Editing an antibody Fv against the USP8 MIT domain

The target is the MIT domain of human ubiquitin carboxyl-terminal hydrolase 8 (USP8).

Target sequence: TKSYVHSALKIFKTAEECRLDRDEERAYVLYMKYVTVYNLIKKRPDFKQQQDYFHSILGPGNIKKAVEEAERLSESLKLRYEEA

Starting Fv, numbered sequentially along each chain: VH: QVQLVESGGGVVRPGRSLRLSCAASGFTFRIHNMNWVRQAPGKGLEWVAYISSNGNNKYYRDSVKGRFTISRDDSKNTLYLQMNSLRTEDTAVYYCARNIPLYFPGIGYYWALNVWGLGTTVTVSS VL: DIVMTQSPLSLSVTPGEPASISCRSSQSLVVAYGFDLLDWYLQKPGHSPQLLIYLDLPYGSGVPDRFSGSGSGTEYTLKISRVEAEDVGVYYCMQSLQFPLTFGQGTKLEIK

Predicted complex (target, then binder):
Amino acid sequence: TKSYVHSALKIFKTAEECRLDRDEERAYVLYMKYVTVYNLIKKRPDFKQQQDYFHSILGPGNIKKAVEEAERLSESLKLRYEEA
Amino acid sequence: QVQLVESGGGVVRPGRSLRLSCAASGFTFRIHNMNWVRQAPGKGLEWVAYISSNGNNKYYRDSVKGRFTISRDDSKNTLYLQMNSLRTEDTAVYYCARNIPLYFPGIGYYWALNVWGLGTTVTVSS
Amino acid sequence: DIVMTQSPLSLSVTPGEPASISCRSSQSLVVAYGFDLLDWYLQKPGHSPQLLIYLDLPYGSGVPDRFSGSGSGTEYTLKISRVEAEDVGVYYCMQSLQFPLTFGQGTKLEIK
Repeated sequence: TKSYVHSALKIFKTAEECRLDRDEERAYVLYMKYVTVYNLIKKRPDFKQQQDYFHSILGPGNIKKAVEEAERLSESLKLRYEEA
Repeated sequence: QVQLVESGGGVVRPGRSLRLSCAASGFTFRIHNMNWVRQAPGKGLEWVAYISSNGNNKYYRDSVKGRFTISRDDSKNTLYLQMNSLRTEDTAVYYCARNIPLYFPGIGYYWALNVWGLGTTVTVSS
Repeated sequence: DIVMTQSPLSLSVTPGEPASISCRSSQSLVVAYGFDLLDWYLQKPGHSPQLLIYLDLPYGSGVPDRFSGSGSGTEYTLKISRVEAEDVGVYYCMQSLQFPLTFGQGTKLEIK
């Protein structure tokens, strides 16, 4: 679980970098991957036992931001794909 | 600001028709999947119909199939519900609602309803 | 059709106390990667419904952190850690696994 939590944080940080670089496709994929990995980690038995540790690393604000940015990027990308 | 505003409700006798409209503003309507949801007086929420962003996929609850037609006009940012052969049990407030635009690889779309209109009232009575 | 069953249908809560609302589905709502395709809505008196809980989390900036979702498979719970007067209204769960989309009957929350 600890290695998965750190991998999830790395995914989120990379998504943020891609968004700032305007790489919208990669940013979207990485934010959605973060949401998916977060959900898998949340479902593990040891997550509930170490809630404070996991929240200090994953930050409850990060999951909310990932969803918000993914919504915005989805709209932008769908407009672009309709022209392809 | 994101907004959905319904119109076209009214009082009609059974067997008659009404056309509901839903005007969208504050977002790019043509890329979003849309729904109608209704609520009979004093009752809970009931999903009625869905239309995909490109208009090619439509779904209806069984009780309205063949009587109701969902459609959209993207040039006018407007969703429609044509309601024919109305029955007393169709009496309700009708809401239009927008799906959250998230796609999860390997899972597909979530059909959660993240934006709701103000509602328009349809009364079918003798 | 997937039947969604809520309990209780009515709940009277003293301000500041926790509240819990259950939702059961007639079949599993679990999909790949452990996602449960079930979300929660609130309809305040005189208002349109609003999406309240998405992915077990408060949706957007307007939903306070005292709201949360939990559960998996066929059993789901909405929790309010401390009920406030503004929380009055009717709470609905809705499955989005398959059409037709179906709601629970609703749970009316009142303040004692």

All structures and binding effects here are computed, not measured.

The first mutant is heavy I31N+Y103V+F104L with light Y59R. In CDR-H1, I31 rests on target E75, K78 and L79. In CDR-H3, the Y103 backbone hydrogen-bonds to target Y28, and F104 covers target M32 and V35. In CDR-L2, Y59 hydrogen-bonds to target E71. Introducing these edits lowers predicted affinity relative to the start. Heavy V103 keeps the backbone bond and light R59 pairs with target E71, but heavy N31 loses target E75 and L79, and heavy L104 only grazes target M32. Reduced hydrophobic packing may be the cost.

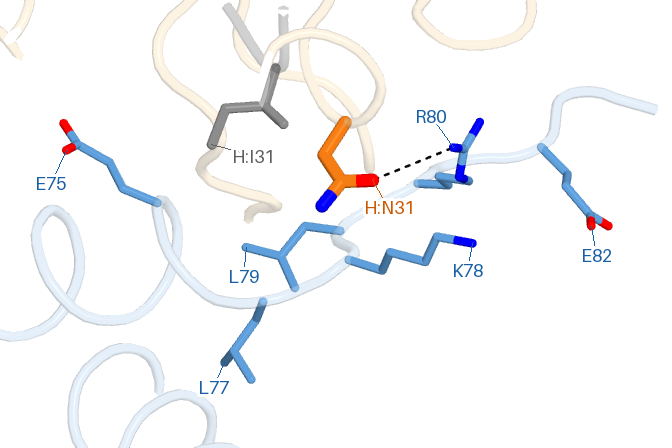
Heavy I31N near target E75, K78, L79 and R80, with the old side chain gray, the new one orange and target residues blue. Dashes in these pictures mark polar contacts in a single prediction; the text counts only contacts that most of the models share.

Next is heavy N33Y+L102M with light Y33L+Y59R. Heavy N33 has no lasting contact, heavy L102 lies against target A70 and E71, and light Y33, in CDR-L1, touches target T36, N39 and L40. With these edits, predicted binding is down against the start. Heavy M102 also reaches target M32 and S74, but light L33 retains only target T36. Losing that ring may matter, though no edit is isolated.

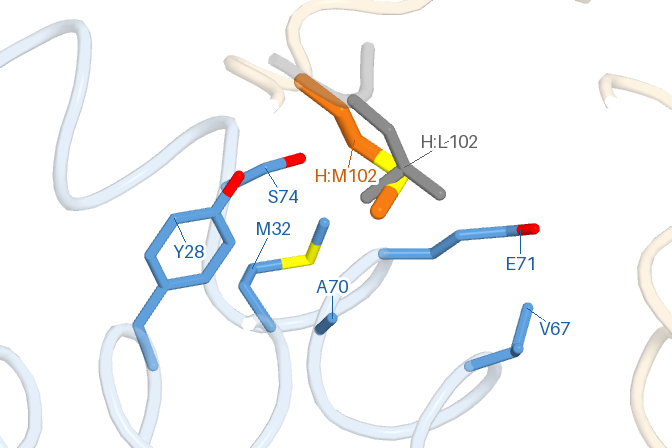
Heavy L102M among target M32, A70, E71 and S74.

Heavy H32N replaces a CDR-H1 histidine that leans on and hydrogen-bonds to target E75. Set against the start, its modelled binding is about the same. The asparagine hardly reaches target E75, which suggests this hydrogen bond is dispensable.

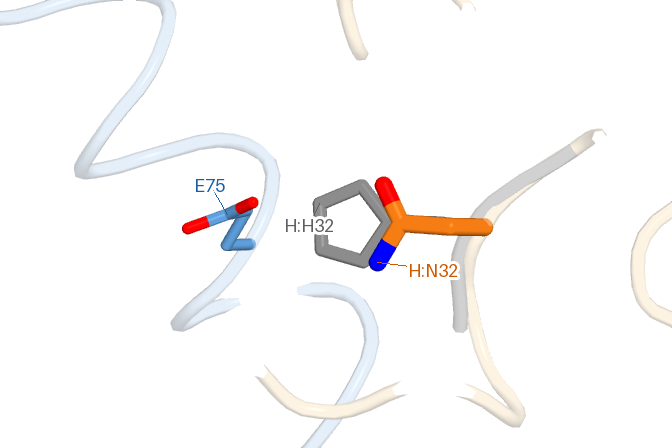
Heavy H32N beside target E75.

Heavy I100R puts a positive charge where a CDR-H3 isoleucine touches target E71. Put simply, the Fv is predicted to stick about as before, and the start is kept. Heavy R100 forms a salt bridge with target E71, but light D56 loses its bridge to target K42 and some CDR-H3 packing goes. The gains and losses may cancel.

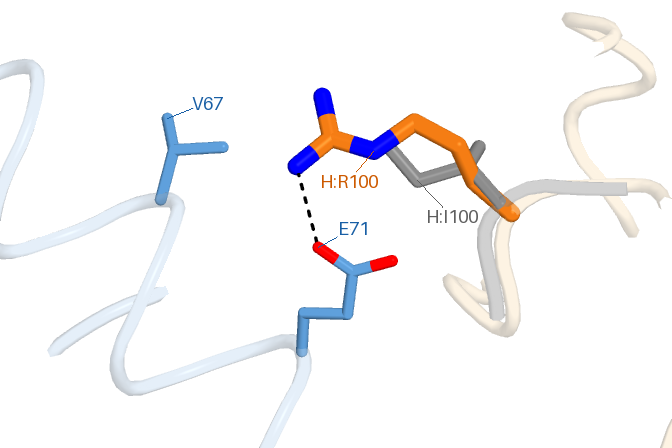
Heavy I100R near target V67 and E71.

Heavy S53Q with light Y59R changes two hydrogen-bonding residues, the CDR-H2 serine at target K78 and the tyrosine at target E71. Introducing the pair lowers predicted affinity. Heavy Q53 keeps its bond and light R59 bridges to target E68 and E71, while light G60 loses its backbone bond to target K64. Light Y59R recurs in all three weaker mutants, hinting that charge pairing is a poor trade here, although it never appears alone.

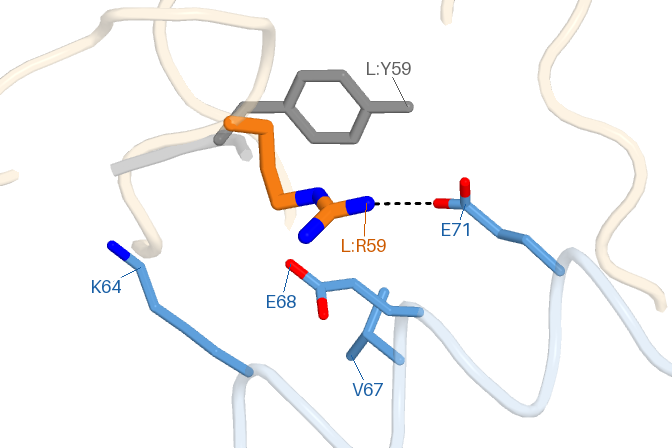
Light Y59R near target K64, V67, E68 and E71.

Heavy I31Q+N33W+S53Q comes with light D36R. Heavy I31 and S53 both hold target K78, heavy N33 has no stable partner, and light D36 forms a salt bridge with target K43. With these edits, predicted binding is far down against the start. The Fv cannot be placed reliably, so its new contacts are unknown. An arginine facing target K43 could be repelled, but the other edits may contribute.

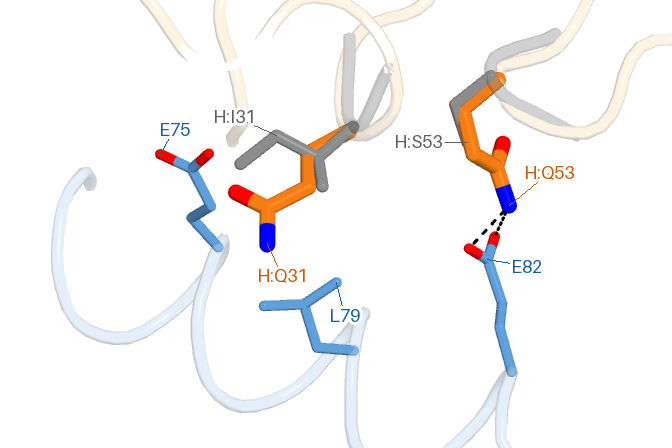
Heavy I31Q+S53Q with target E75, L79 and E82, the old binder laid onto the new pose.

Heavy F104W comes with light F35S+L55V+S61Q. Heavy F104 covers target M32 and V35, light F35 lies across target V35, T36 and N39, and light L55 and S61 make only glancing contacts. Set against the start, this mutant is indistinguishable in predicted binding and is not kept. Heavy W104 holds the same partners, light V55 meets target V35 and light Q61 bonds to target E68. Light S35 loses the ring's packing, and heavy-chain hydrogen bonds to target K78 disappear, possibly offsetting the gains.

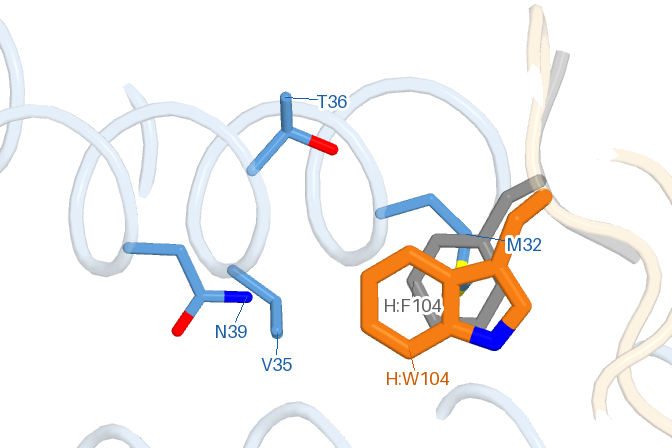
Heavy F104W near target M32, V35, T36 and N39.

Light F35S alone takes the CDR-L1 ring off target V35, T36 and N39. Put simply, the Fv is predicted to stick more tightly, and this becomes the best design so far. The serine hydrogen-bonds to target N39 while the backbones of light Y33 and G34 release it, and heavy P105 settles onto target Y28 and M32. A hydroxyl seems to suit this partly polar patch, though a shift in seating may also help.

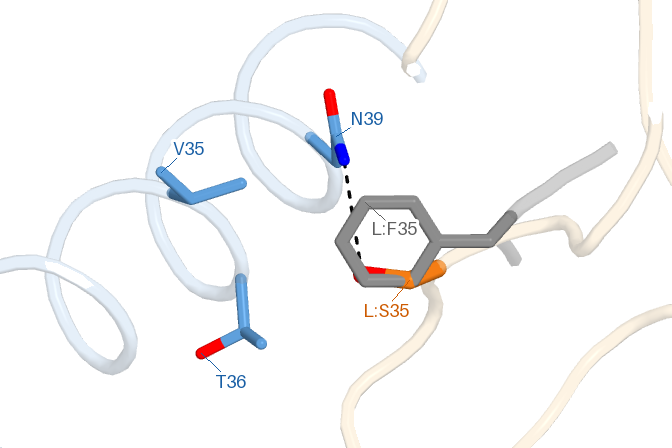
Light F35S beside target V35, T36 and N39.

On that design comes heavy P101L with light S35F+Y59M+G60V. Heavy P101 touches target S74 and E75, light S35 bonds to target N39, light Y59 now only brushes target E71, and the light G60 backbone bonds to target K64. Introducing these edits raises predicted affinity, and all four are carried forward. Heavy L101 spreads over target S74, E75 and K78, light F35 regains its packing, and light V60 loses the backbone bond. Light M59 lies against target V35, I63 and V67, a nonpolar patch suited to a flexible, oily side chain. Added packing plausibly explains the gain, but the credit cannot be divided.

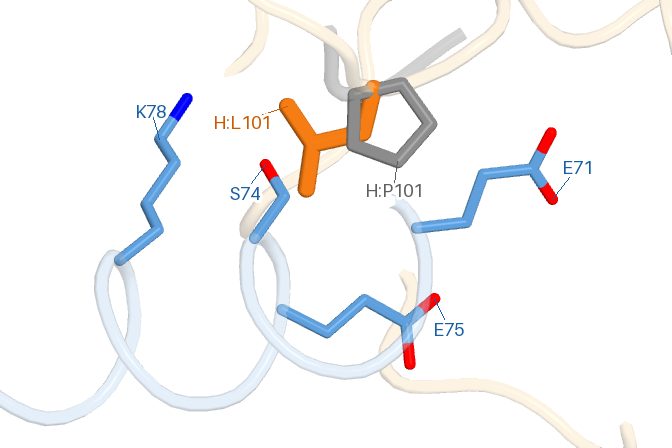
Heavy P101L along target E71, S74, E75 and K78.

Heavy H32Y+N57R comes with the reversions light M59Y+V60G. Heavy H32 bonds to target E75, heavy N57 has no regular contact, light M59 sits on the nonpolar patch, and light V60 skims target K64. With these edits, predicted binding is down against the best design so far. Light Y59 and G60 recover their bonds to target E71 and K64, while heavy Y32 scarcely meets target E75 and heavy R57 finds no partner. Leaving the nonpolar patch is one likely cost.

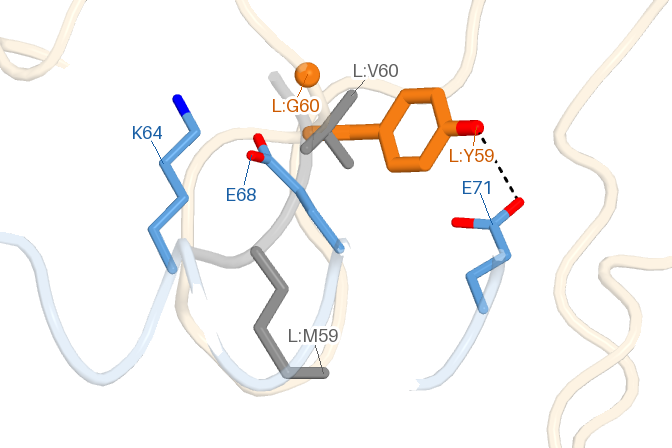
Light M59Y+V60G with target K64, E68 and E71, the old binder laid onto the new pose.

Heavy Y109P with light F35Y changes a CDR-H3 tyrosine that grazes target K78 and the ring on target V35, T36 and N39. Set against the best design so far, the mutant is slightly superior in predicted binding, and both edits are kept. Light Y35 preserves the packing and adds hydrogen bonds to the side chain and backbone of target T36. That hydroxyl may explain the gain, although heavy P109, without a lasting contact, could act through loop shape.

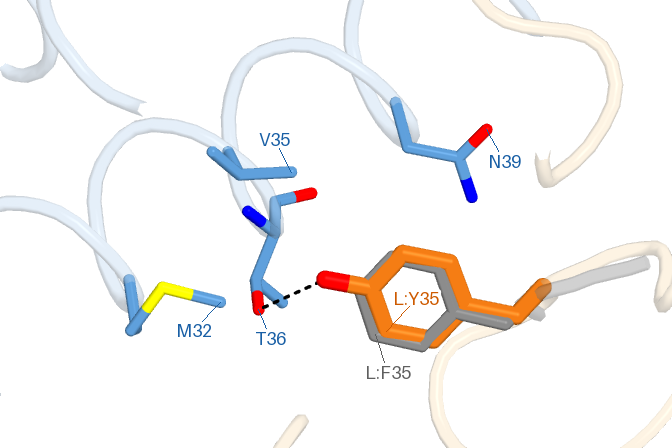
Light F35Y beside target M32, V35, T36 and N39.

Heavy L102M with light M59Y replaces the leucine on target Y28, A70 and E71 and the methionine on target V35, I63 and V67. Put simply, the Fv is predicted to stick much less tightly. Heavy M102 trades target Y28 for M32, light Y59 loses target V35, and heavy R30 loses its salt bridge to target E82. Both sites may depend on side-chain shape, and either edit could drive the drop.

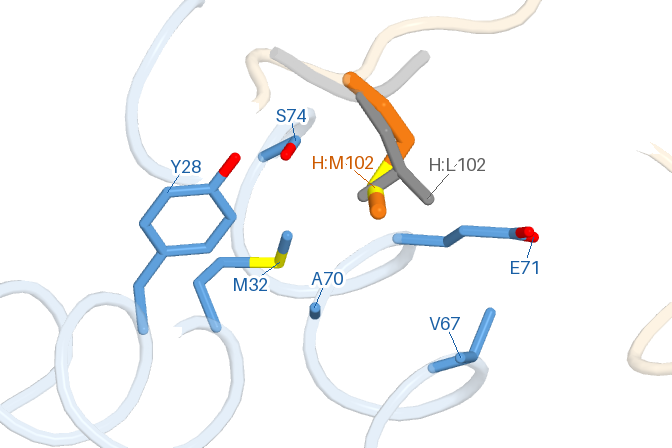
Heavy L102M among target Y28, M32, A70 and E71.

Heavy Y103F comes with light L57F. The tyrosine bonds to target Y28 through its backbone, and the CDR-L2 leucine rests on target Y38 and N39. Introducing the pair sharply lowers predicted affinity. Heavy F103 keeps the backbone bond, but light F57 leaves target Y38 and lies on target V35, N39 and K42. Light D56 loses its salt bridge to target K42 and light M59 loses target V35, so the larger ring may be crowding out its neighbours.

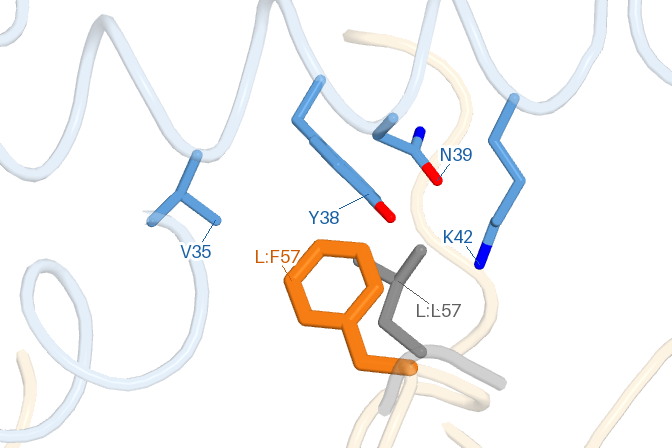
Light L57F near target V35, Y38, N39 and K42.

Heavy N99G removes a CDR-H3 side chain that has no persistent target contact. With this edit, predicted binding is down against the best design so far. The glycine has no such contact either, so direct contacts do not explain the result. It may loosen the loop, and light Y33 does lose its bond to target N39, as light Y35 loses target V35.

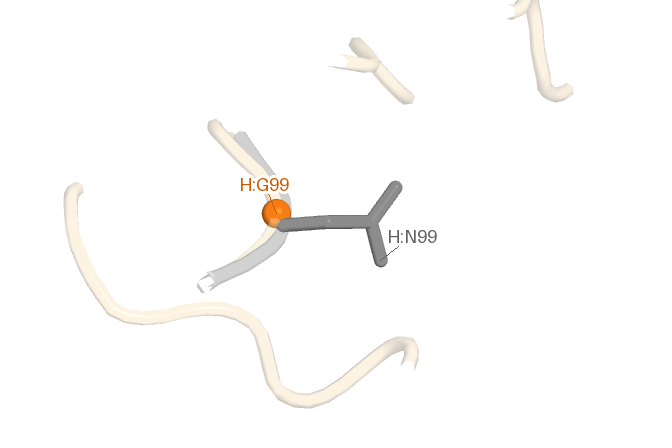
Heavy N99G, with no target residue close enough to draw.

Light G34W enlarges a CDR-L1 glycine whose backbone bonds to target N39 and K43. Set against the best design so far, its computed binding is far inferior. The tryptophan covers target T36, N39, L40 and K43, but both backbone bonds are gone. Glycine probably permits a close approach or loop conformation that extra surface cannot replace.

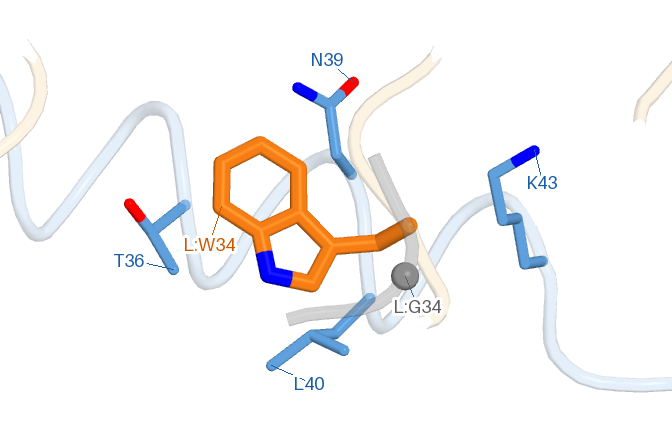
Light G34W near target T36, N39, L40 and K43.

Heavy Y103F alone removes the hydroxyl from a residue whose backbone holds target Y28. Put simply, the Fv is expected to stick much as before, and the edit is not kept. The backbone bond persists and the hydroxyl appears unnecessary. This points to light L57F as the main cause of the earlier paired loss. The salt bridge from light D56 to target K42 breaks here too, so that break alone is unlikely to explain it.

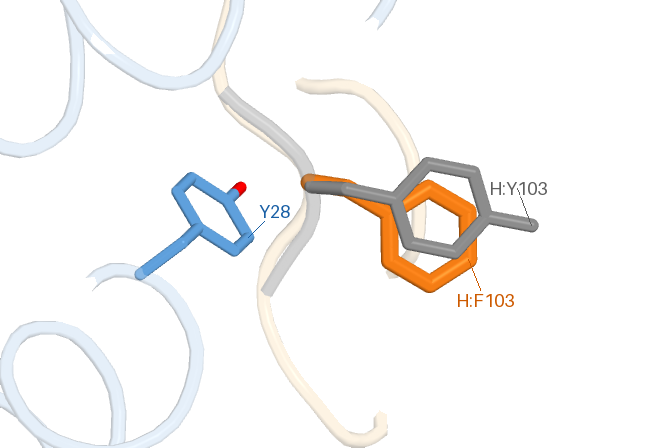
Heavy Y103F beside target Y28.

Heavy L102F puts a ring in place of the leucine on target Y28, A70 and E71. Introducing it greatly lowers predicted affinity. The phenylalanine gains target M32 and V67 but loses target A70. With methionine also present only in weaker mutants, this site seems to prefer the compact, branched shape of leucine.

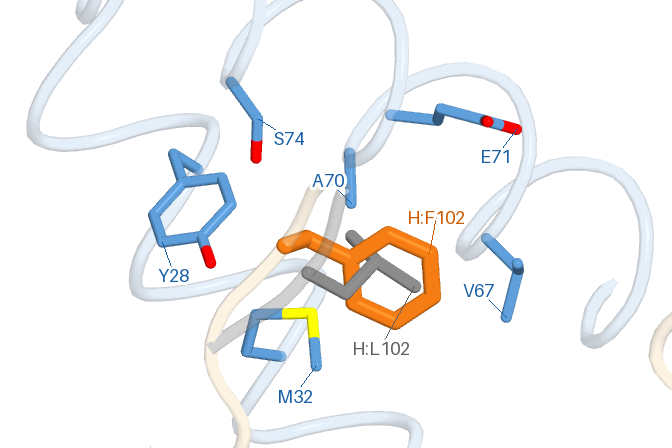
Heavy L102F among target Y28, M32, V67, A70 and E71.

The best design overall carries heavy P101L+Y109P and light F35Y+Y59M+G60V. Its predicted binding is far better than the start's, and its interface is modelled with confidence.

Final Fv: VH: QVQLVESGGGVVRPGRSLRLSCAASGFTFRIHNMNWVRQAPGKGLEWVAYISSNGNNKYYRDSVKGRFTISRDDSKNTLYLQMNSLRTEDTAVYYCARNILLYFPGIGPYWALNVWGLGTTVTVSS VL: DIVMTQSPLSLSVTPGEPASISCRSSQSLVVAYGYDLLDWYLQKPGHSPQLLIYLDLPMVSGVPDRFSGSGSGTEYTLKISRVEAEDVGVYYCMQSLQFPLTFGQGTKLEIK

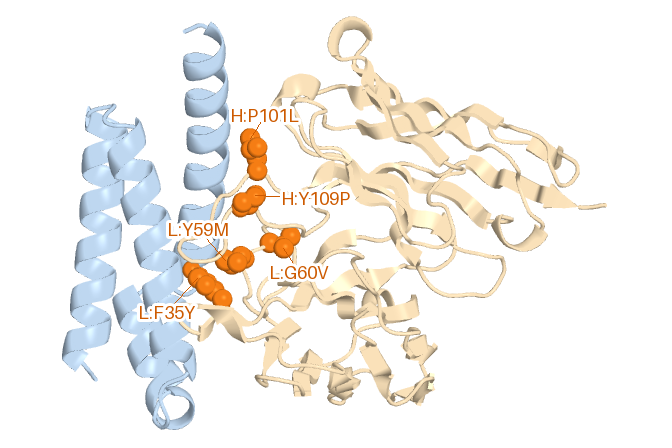
The final complex, with the target pale blue, the binder pale orange and side chains that differ from the start as orange spheres.

The predictions favor well-fitted nonpolar side chains along this target's helices. The clearest case is leucine at heavy 102, against target Y28, A70 and E71, followed by leucine at light 57, against target Y38 and N39. Leucine at heavy 101, on target S74 and E75, and methionine at light 59, on target V35, I63 and V67, also look favorable, though they arrive together with other edits. Heavy I31 and F104 supply further packing.

Around target T36, N39 and K43, the predictions favor glycine at light 34 for its backbone bonds and a hydroxyl-bearing residue at light 35, where tyrosine both packs and hydrogen-bonds. Heavy 103 binds through its backbone and accepts tyrosine or phenylalanine. The best design also pairs light D36, D56 and D65 with target K43, K42 and K64, and heavy R30 and R98 with target E82 and E71.

The predictions argue against bulky rings at light 34, light 57 and heavy 102, against glycine at heavy 99 and, less certainly, against reversing the charge at light 36. Extra arginines facing target E71 form salt bridges, but no mutant carrying one shows a predicted gain.